Engineer: The target is a PilZ domain-containing protein from Brevibacillus, possibly just one domain of it: MDVRYLERIAEDIATRATSIVLNNQTVPIRNISRNGAAVTVRTESVKGITRVSSLRLYDEAGGLIAERQADVPVSEGQRLEFRFNFVIREGVR

The starting nanobody, numbered sequentially rather than by an antibody scheme, is: EVQLVESGGGLVQAGGSLRLSCAASGFTFSSTDFDWYRQAPGKQRVVVASIDSDGSTDYSNSVKGRFTISRDNAKNTVYLQMNSLKPEDTAVYYCAALIKTRRRVSDEYWGQGTQVTVSS

Folding the sequences together gives this model.
Amino acid sequence: MDVRYLERIAEDIATRATSIVLNNQTVPIRNISRNGAAVTVRTESVKGITRVSSLRLYDEAGGLIAERQADVPVSEGQRLEFRFNFVIREGVR
Amino acid sequence: EVQLVESGGGLVQAGGSLRLSCAASGFTFSSTDFDWYRQAPGKQRVVVASIDSDGSTDYSNSVKGRFTISRDNAKNTVYLQMNSLKPEDTAVYYCAALIKTRRRVSDEYWGQGTQVTVSS
């Protein structure tokens, strides 16, 4: 896949991404940004979470975009960021 | 052409101060959000301070009370005032610009970094 097409795909994902769930708590998204084919989701201040063990990113229709297991300690009131690097593989004949 | 040029790094003794600058060009500065990141040897790049276009700021817990991010829209420059420096603050410091696009998504651009070394 040409890298410029990966960038267009990353832009589409960033546009559709609507909510992020940390552990089992939906956290408001402050900002979504793109660097090439990477998408970064930045949260508002988290409360009641001292360690992120899992995260799920959802689109505007409730579709799961990405799921990741994590082990990230969090200070009370900390804003967090999570970087997603997407790849697409072509089938081989 | 988007350009971000960091300066102001150097060697300083623990307890000392440095002021980093990020000179920006090639985009609308006043509508752009900025972050300062740092990367210590062998570690991942992490955000330490953020400033949005309306002047709101945020800091990592490791630098709160010691570092101050600011912006000067007339000079197209973002600053990081670093006080009470510790050896743990030794890293390459990067300026990042979050340039808004028409699709409500920001494009992220990075400078080349400036080295800060804090000796005990």

Analyst: All structures and binding effects here are computed estimates that still need experimental confirmation.

Engineer: With S to I at position 106 and E to Q at position 108, does the binder become less sticky?

Analyst: Yes, it is predicted to be less sticky, so the start remains the running best. In the starting CDR3, S106 makes backbone hydrogen bonds with target strand residues I32 and R34, while E108 forms salt bridges with target R42 and R83. The mutant has no reliable pose, so its contacts cannot explain the decline.

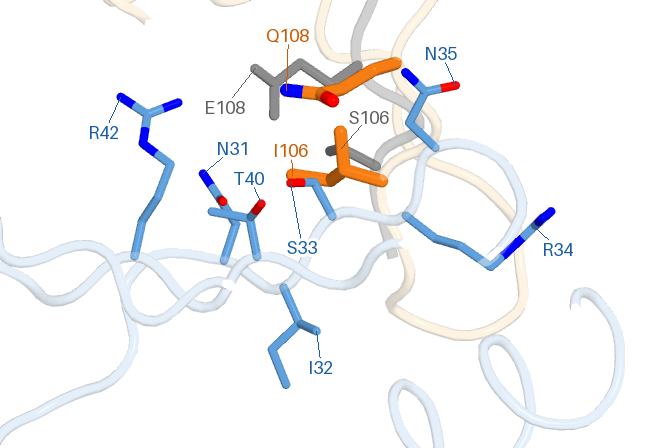
S to I at position 106 and E to Q at position 108 near target S33, R34 and R42, with old side chains gray, new ones orange and target residues blue. Each close-up shows one of several predicted models, with close polar atoms joined by dashes; the text goes by what most predictions agree on, which may be fewer bonds.

Engineer: Predict the consequence of D to Y at position 58 and E to Y at position 108 for target engagement.

Analyst: Probably no change in engagement, and neither is kept. In CDR2, Y58 rests against target R79 as aspartate does. Binder Y108 lies against target R42, giving up the glutamate's salt bridges and hydrogen bonds, and the pose shifts. Aromatic rings pair well with arginine, which may offset those losses.

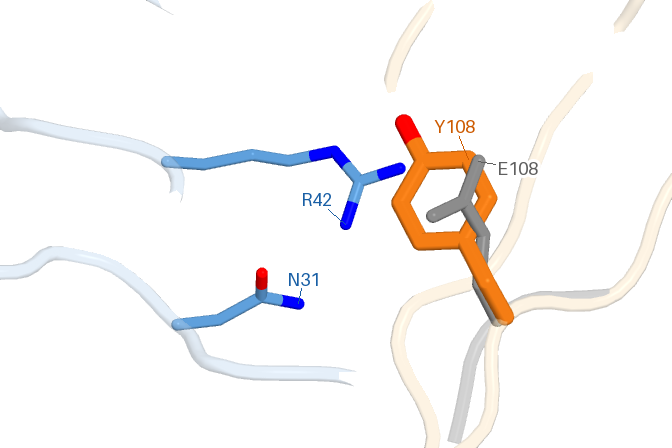
E to Y at position 108 near target N31 and R42, with the old binder laid onto the new pose.

Engineer: I'm worried I to V at position 99 and S to A at position 106 might wreck binding. Should I be?

Analyst: No, they seem to leave predicted binding alone, and the running best stays. Neither residue at CDR3 position 99 steadily contacts the target. Binder A106 keeps serine's contact with target S33 and its backbone bonds to I32 and R34, suggesting the hydroxyl is dispensable.

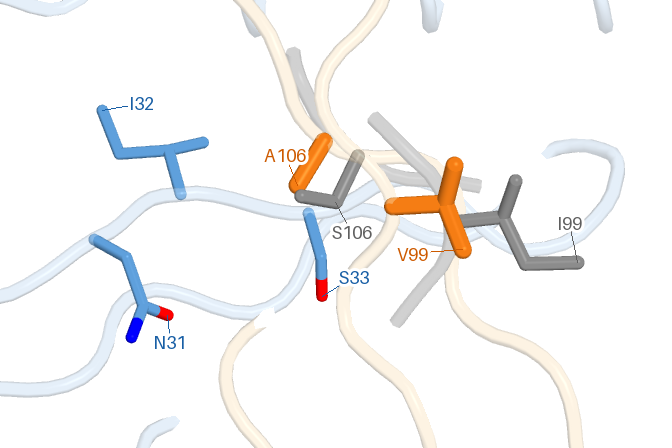
I to V at position 99 and S to A at position 106, with target N31, I32 and S33.

Engineer: Do D to N at position 58 and S to P at position 106 make this binder stickier?

Analyst: No, it is modelled as about equally sticky, so neither carries forward. Binder N58 stays against target R79 and adds a hydrogen bond to the G77 backbone. Proline lacks a backbone NH, and P106 loses the pairing with target I32 and R34. The pose shifts, bringing binder V47 against target R42 and binder L98 against target R30 and N31, which may compensate.

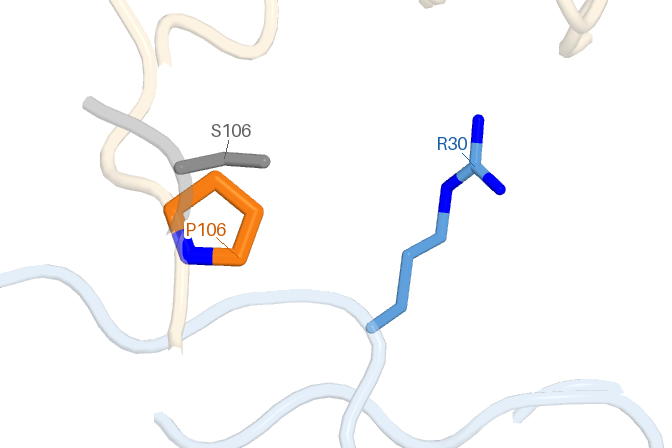
S to P at position 106 near target R30, with the old binder laid onto the new pose.

Engineer: Suppose someone swaps S to Q at position 106 and D to E at position 107. Is that an upgrade?

Analyst: Yes, a large predicted upgrade, and this becomes the running best. Binder Q106 keeps the backbone pairing and touches target N31 as well as S33. E107 keeps the salt bridge to target R34 and now also lies against that residue. As the pose shifts, binder Y37 trades hydrogen bonds with target R42 and E81 for one with R83, binder D35 also engages R83, and binder V47 meets target L80. The longer side chains may fit the strand better, but neither mutation can be credited alone.

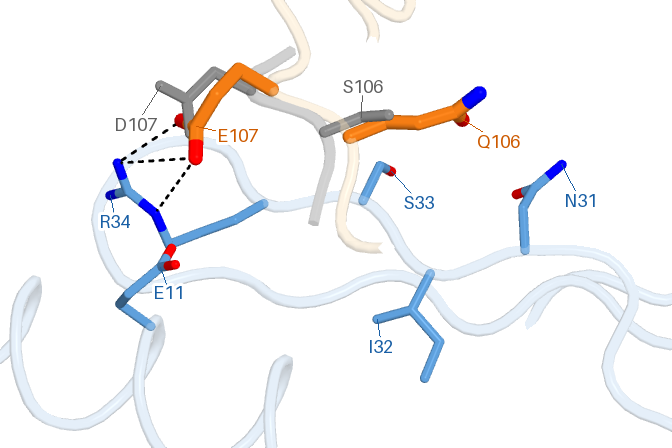
S to Q at position 106 and D to E at position 107, with target N31, S33 and R34.

Engineer: With K to P at position 100 and T to I at position 101, does the binder become less sticky?

Analyst: No, it is predicted to become stickier, and both join the running best. Neither CDR3 position steadily touches the target before or after, but neighbouring R102 gains a salt bridge with E11 on a target helix. The effect may be indirect, through the loop's shape or stiffness.

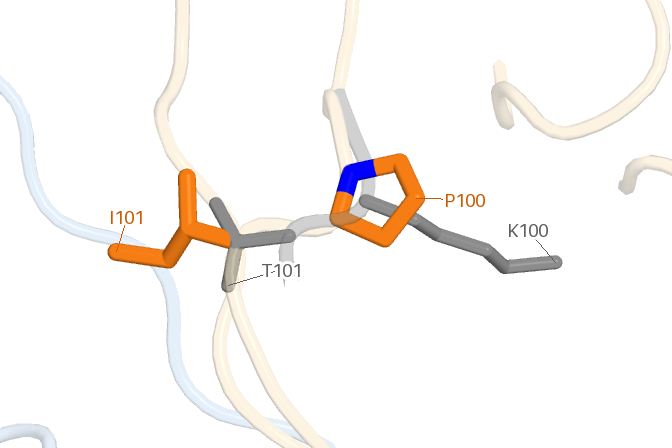
K to P at position 100 and T to I at position 101, with no target residue close enough to draw.

Engineer: What do you predict for engagement from D to N at position 35 and Y to H at position 59?

Analyst: Probably much weaker engagement, so both are dropped. D35 in CDR1 forms salt bridges with target R42 and R83, whereas neutral N35 only grazes R42. In CDR2, Y59 has a backbone hydrogen bond to target Q78, and H59 has no lasting contact. Leaving those arginines without this acid plausibly hurts, though either mutation could contribute.

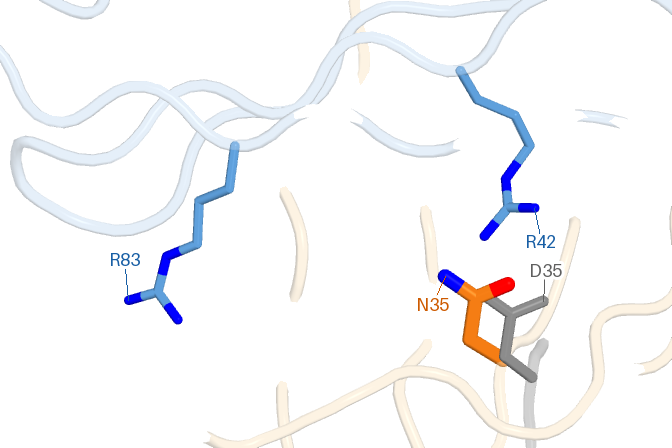
D to N at position 35, with target R42 and R83.

Engineer: Should I worry that Q to G at position 106 and E to D at position 107 might wreck binding?

Analyst: Yes, binding is predicted to worsen sharply, and the running best stands. Glycine removes the side chain lying against target N31 and S33 and loosens the backbone, while aspartate shortens the reach toward target R34. These are only possible causes, since no dependable pose emerges.

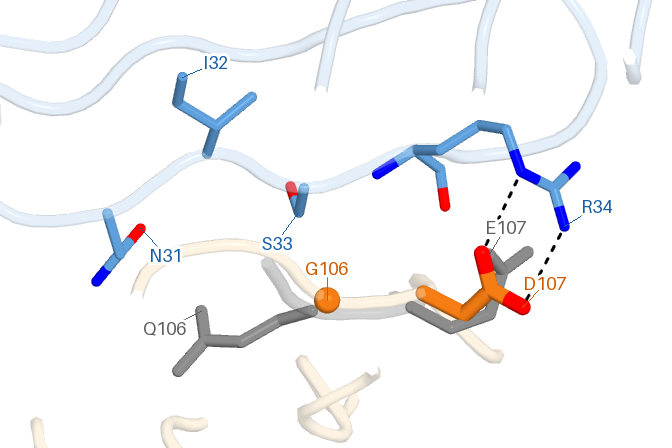
Q to G at position 106 and E to D at position 107, with target N31 through R34.

Engineer: Do D to M at position 58 and E to R at position 107 make the binder stickier?

Analyst: No, far less sticky by prediction, and neither is kept. In the running best, D58 forms a salt bridge with target R79, as E107 does with target R34. Methionine removes one charge and arginine reverses the other, which could repel R34. The mutant cannot be placed with confidence, so that remains an inference.

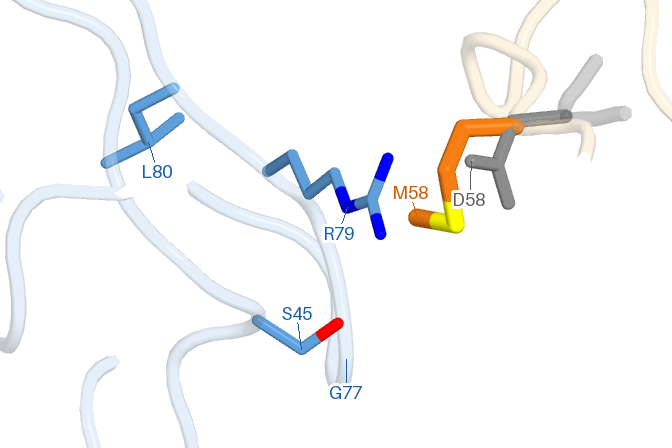
D to M at position 58, with target G77, R79 and L80.

Engineer: Would swapping Q to Y at position 106 and E to Q at position 107 be an upgrade?

Analyst: No, a large predicted downgrade, leaving the running best unchanged. Binder Y106 preserves the backbone pairing and the contacts with target N31 and S33. Q107 hydrogen-bonds to target R34 but loses the salt bridge. Hydrogen bonds from binder N61 to target Q78 and binder E108 to target S33 also go. The missing charge may matter, but tyrosine's bulk could too.

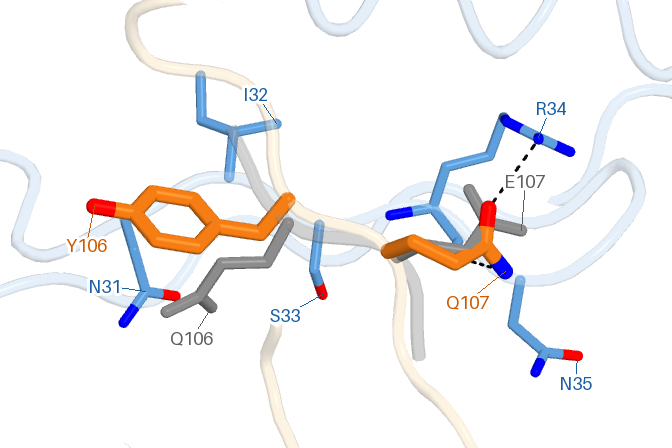
Q to Y at position 106 and E to Q at position 107, with target N31 through N35.

Engineer: With L to E at position 98 and E to Q at position 107, does the binder become less sticky?

Analyst: Yes, it is computed to be far less sticky, so both are discarded. In CDR3, L98 rests on target R42, while E98 forms a salt bridge with it and a hydrogen bond to target S33. However, Q107 again loses the charge pairing with target R34, and binder D58 loses its own with target R79. An acid at 98 apparently cannot stand in for one at 107.

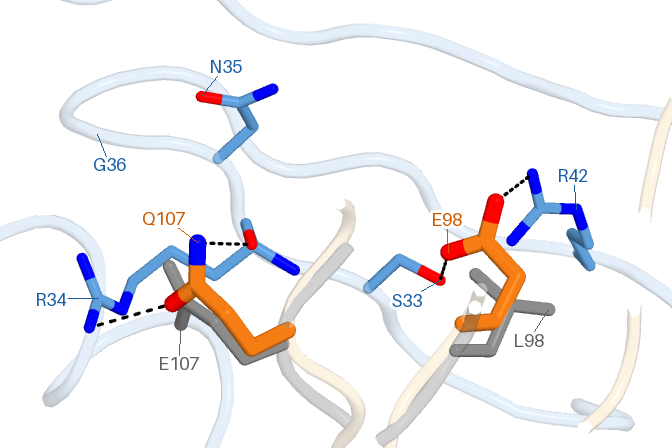
L to E at position 98 and E to Q at position 107, with target S33, R34 and R42.

Engineer: Predict how D to N at position 58 and V to W at position 105 affect engagement.

Analyst: Probably much weaker engagement, and the running best holds. Asparagine lacks the charge that D58 offers target R79. V105 in CDR3 sits against A14 on a target helix, where tryptophan may be too large. With no trustworthy pose for this double mutant, the cause stays uncertain.

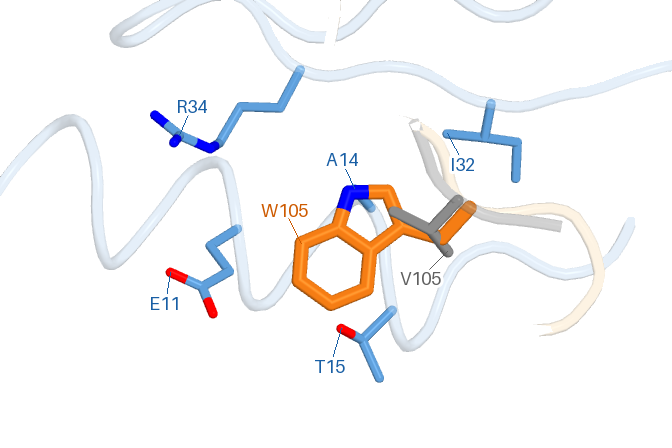
V to W at position 105, with target E11, A14, T15, I32 and R34.

Engineer: I'm worried about S to D at position 56 and Q to Y at position 106. Should I be?

Analyst: Yes, binding is predicted to worsen greatly, so neither stays. S56 in CDR2 has no stable contact, and D56 merely brushes target V92. The binder docks differently, with Y106 leaving target N31 through R34 for a backbone bond with V87 and contact with R89. Tyrosine keeps the strand pairing in the earlier mutant, so it does not necessarily force this move.

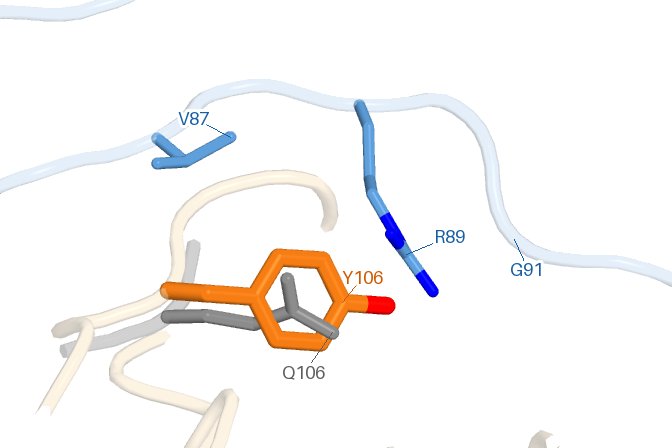
Q to Y at position 106 near target V87, R89 and G91, with the old binder laid onto the new pose.

Engineer: Do S to Y at position 50 and L to K at position 98 make it stickier?

Analyst: No, it is expected to be about equally sticky, and neither is adopted. In CDR2, Y50 settles against target L80, which serine hardly reaches. Binder K98 replaces leucine's packing with a positive charge near target R42 and R83. Binder D35 loses its salt bridge to R42, while binder D52 gains bridges to target R30 and R42. Gains and losses may cancel.

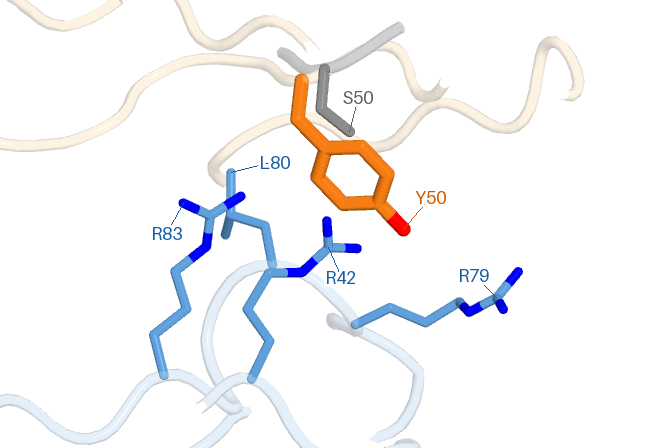
S to Y at position 50, with target R42, R79, L80 and R83.

Engineer: Suppose someone swaps R to W at position 104 and E to W at position 107. Is that an upgrade?

Analyst: No, a steep predicted downgrade, and both are dropped. Binder R104 pairs with the backbone of target I32, and E107 with the charge of R34. In the mutant's different pose, W104 lies against a patch including target V52, L55 and F82, while W107 meets target Q78 and L80. This new packing apparently cannot replace the original arrangement.

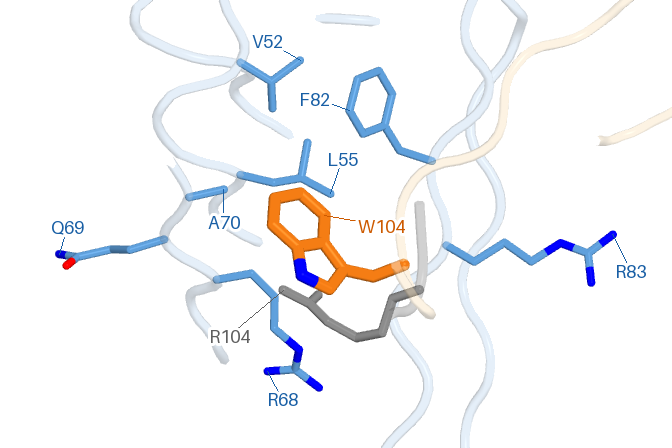
R to W at position 104 near target V52, L55, F82 and R83, with the old binder laid onto the new pose.

Engineer: With Q to A at position 106 and E to D at position 107, does the binder become less sticky?

Analyst: Yes, far less sticky in the prediction, so neither is retained. Both side chains shorten, possibly losing their fit against target N31 and R34, but there is no convincing pose to inspect. The same A106 and D107 are tolerated on the starting background, so the surrounding loop may matter too.

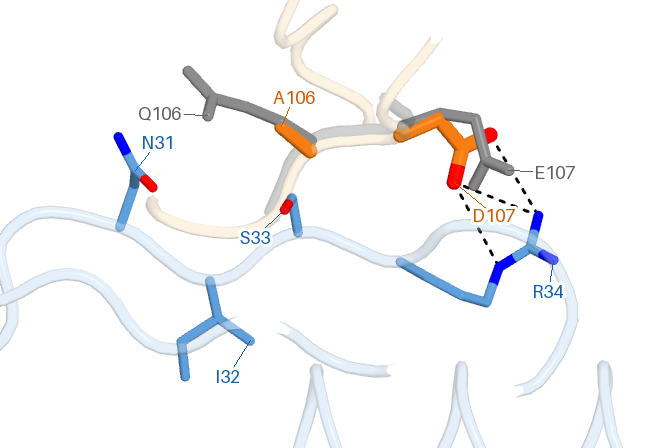
Q to A at position 106 and E to D at position 107, with target N31 through R34.

Engineer: Which design is best overall?

Analyst: The one combining K to P at position 100, T to I at position 101, S to Q at position 106 and D to E at position 107. Its predicted binding is far better than the start's, with moderate confidence in the interface. Its sequence is: EVQLVESGGGLVQAGGSLRLSCAASGFTFSSTDFDWYRQAPGKQRVVVASIDSDGSTDYSNSVKGRFTISRDNAKNTVYLQMNSLKPEDTAVYYCAALIPIRRRVQEEYWGQGTQVTVSS

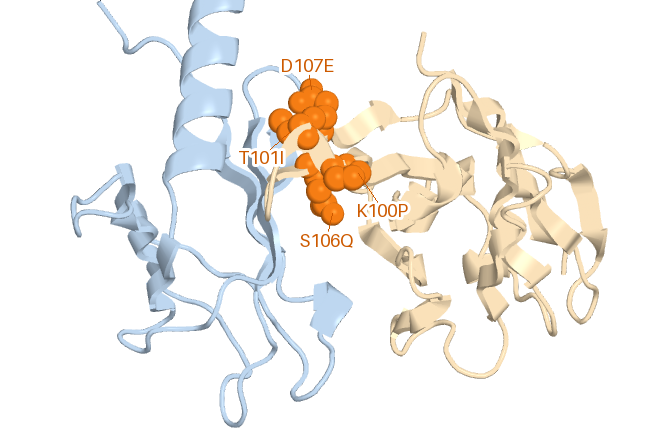
The final complex, with the target pale blue, the binder pale orange and side chains that differ from the start as orange spheres.

Engineer: What does this target want from a binder?

Analyst: The predictions favor a CDR3 that pairs its backbone with target I32 and R34 through binder positions 104, 106 and 108. They prefer long, polar Q106 together with acidic E107, and P100 with I101, perhaps to position R102 toward target E11. Acids facing arginines recur: binder E107 at target R34, D35 at target R42 and R83, and D58 at target R79. Modest hydrophobic side chains add packing, with binder V47 on target L80, L98 on target R42 and V105 on target A14.

They disfavor mutants that shorten, neutralize or reverse E107, neutralize D35, replace Q106 with a tiny residue or tyrosine, or put tryptophan at 104, 105 or 107. Every mutant changes two positions, so each single-residue preference remains an inference.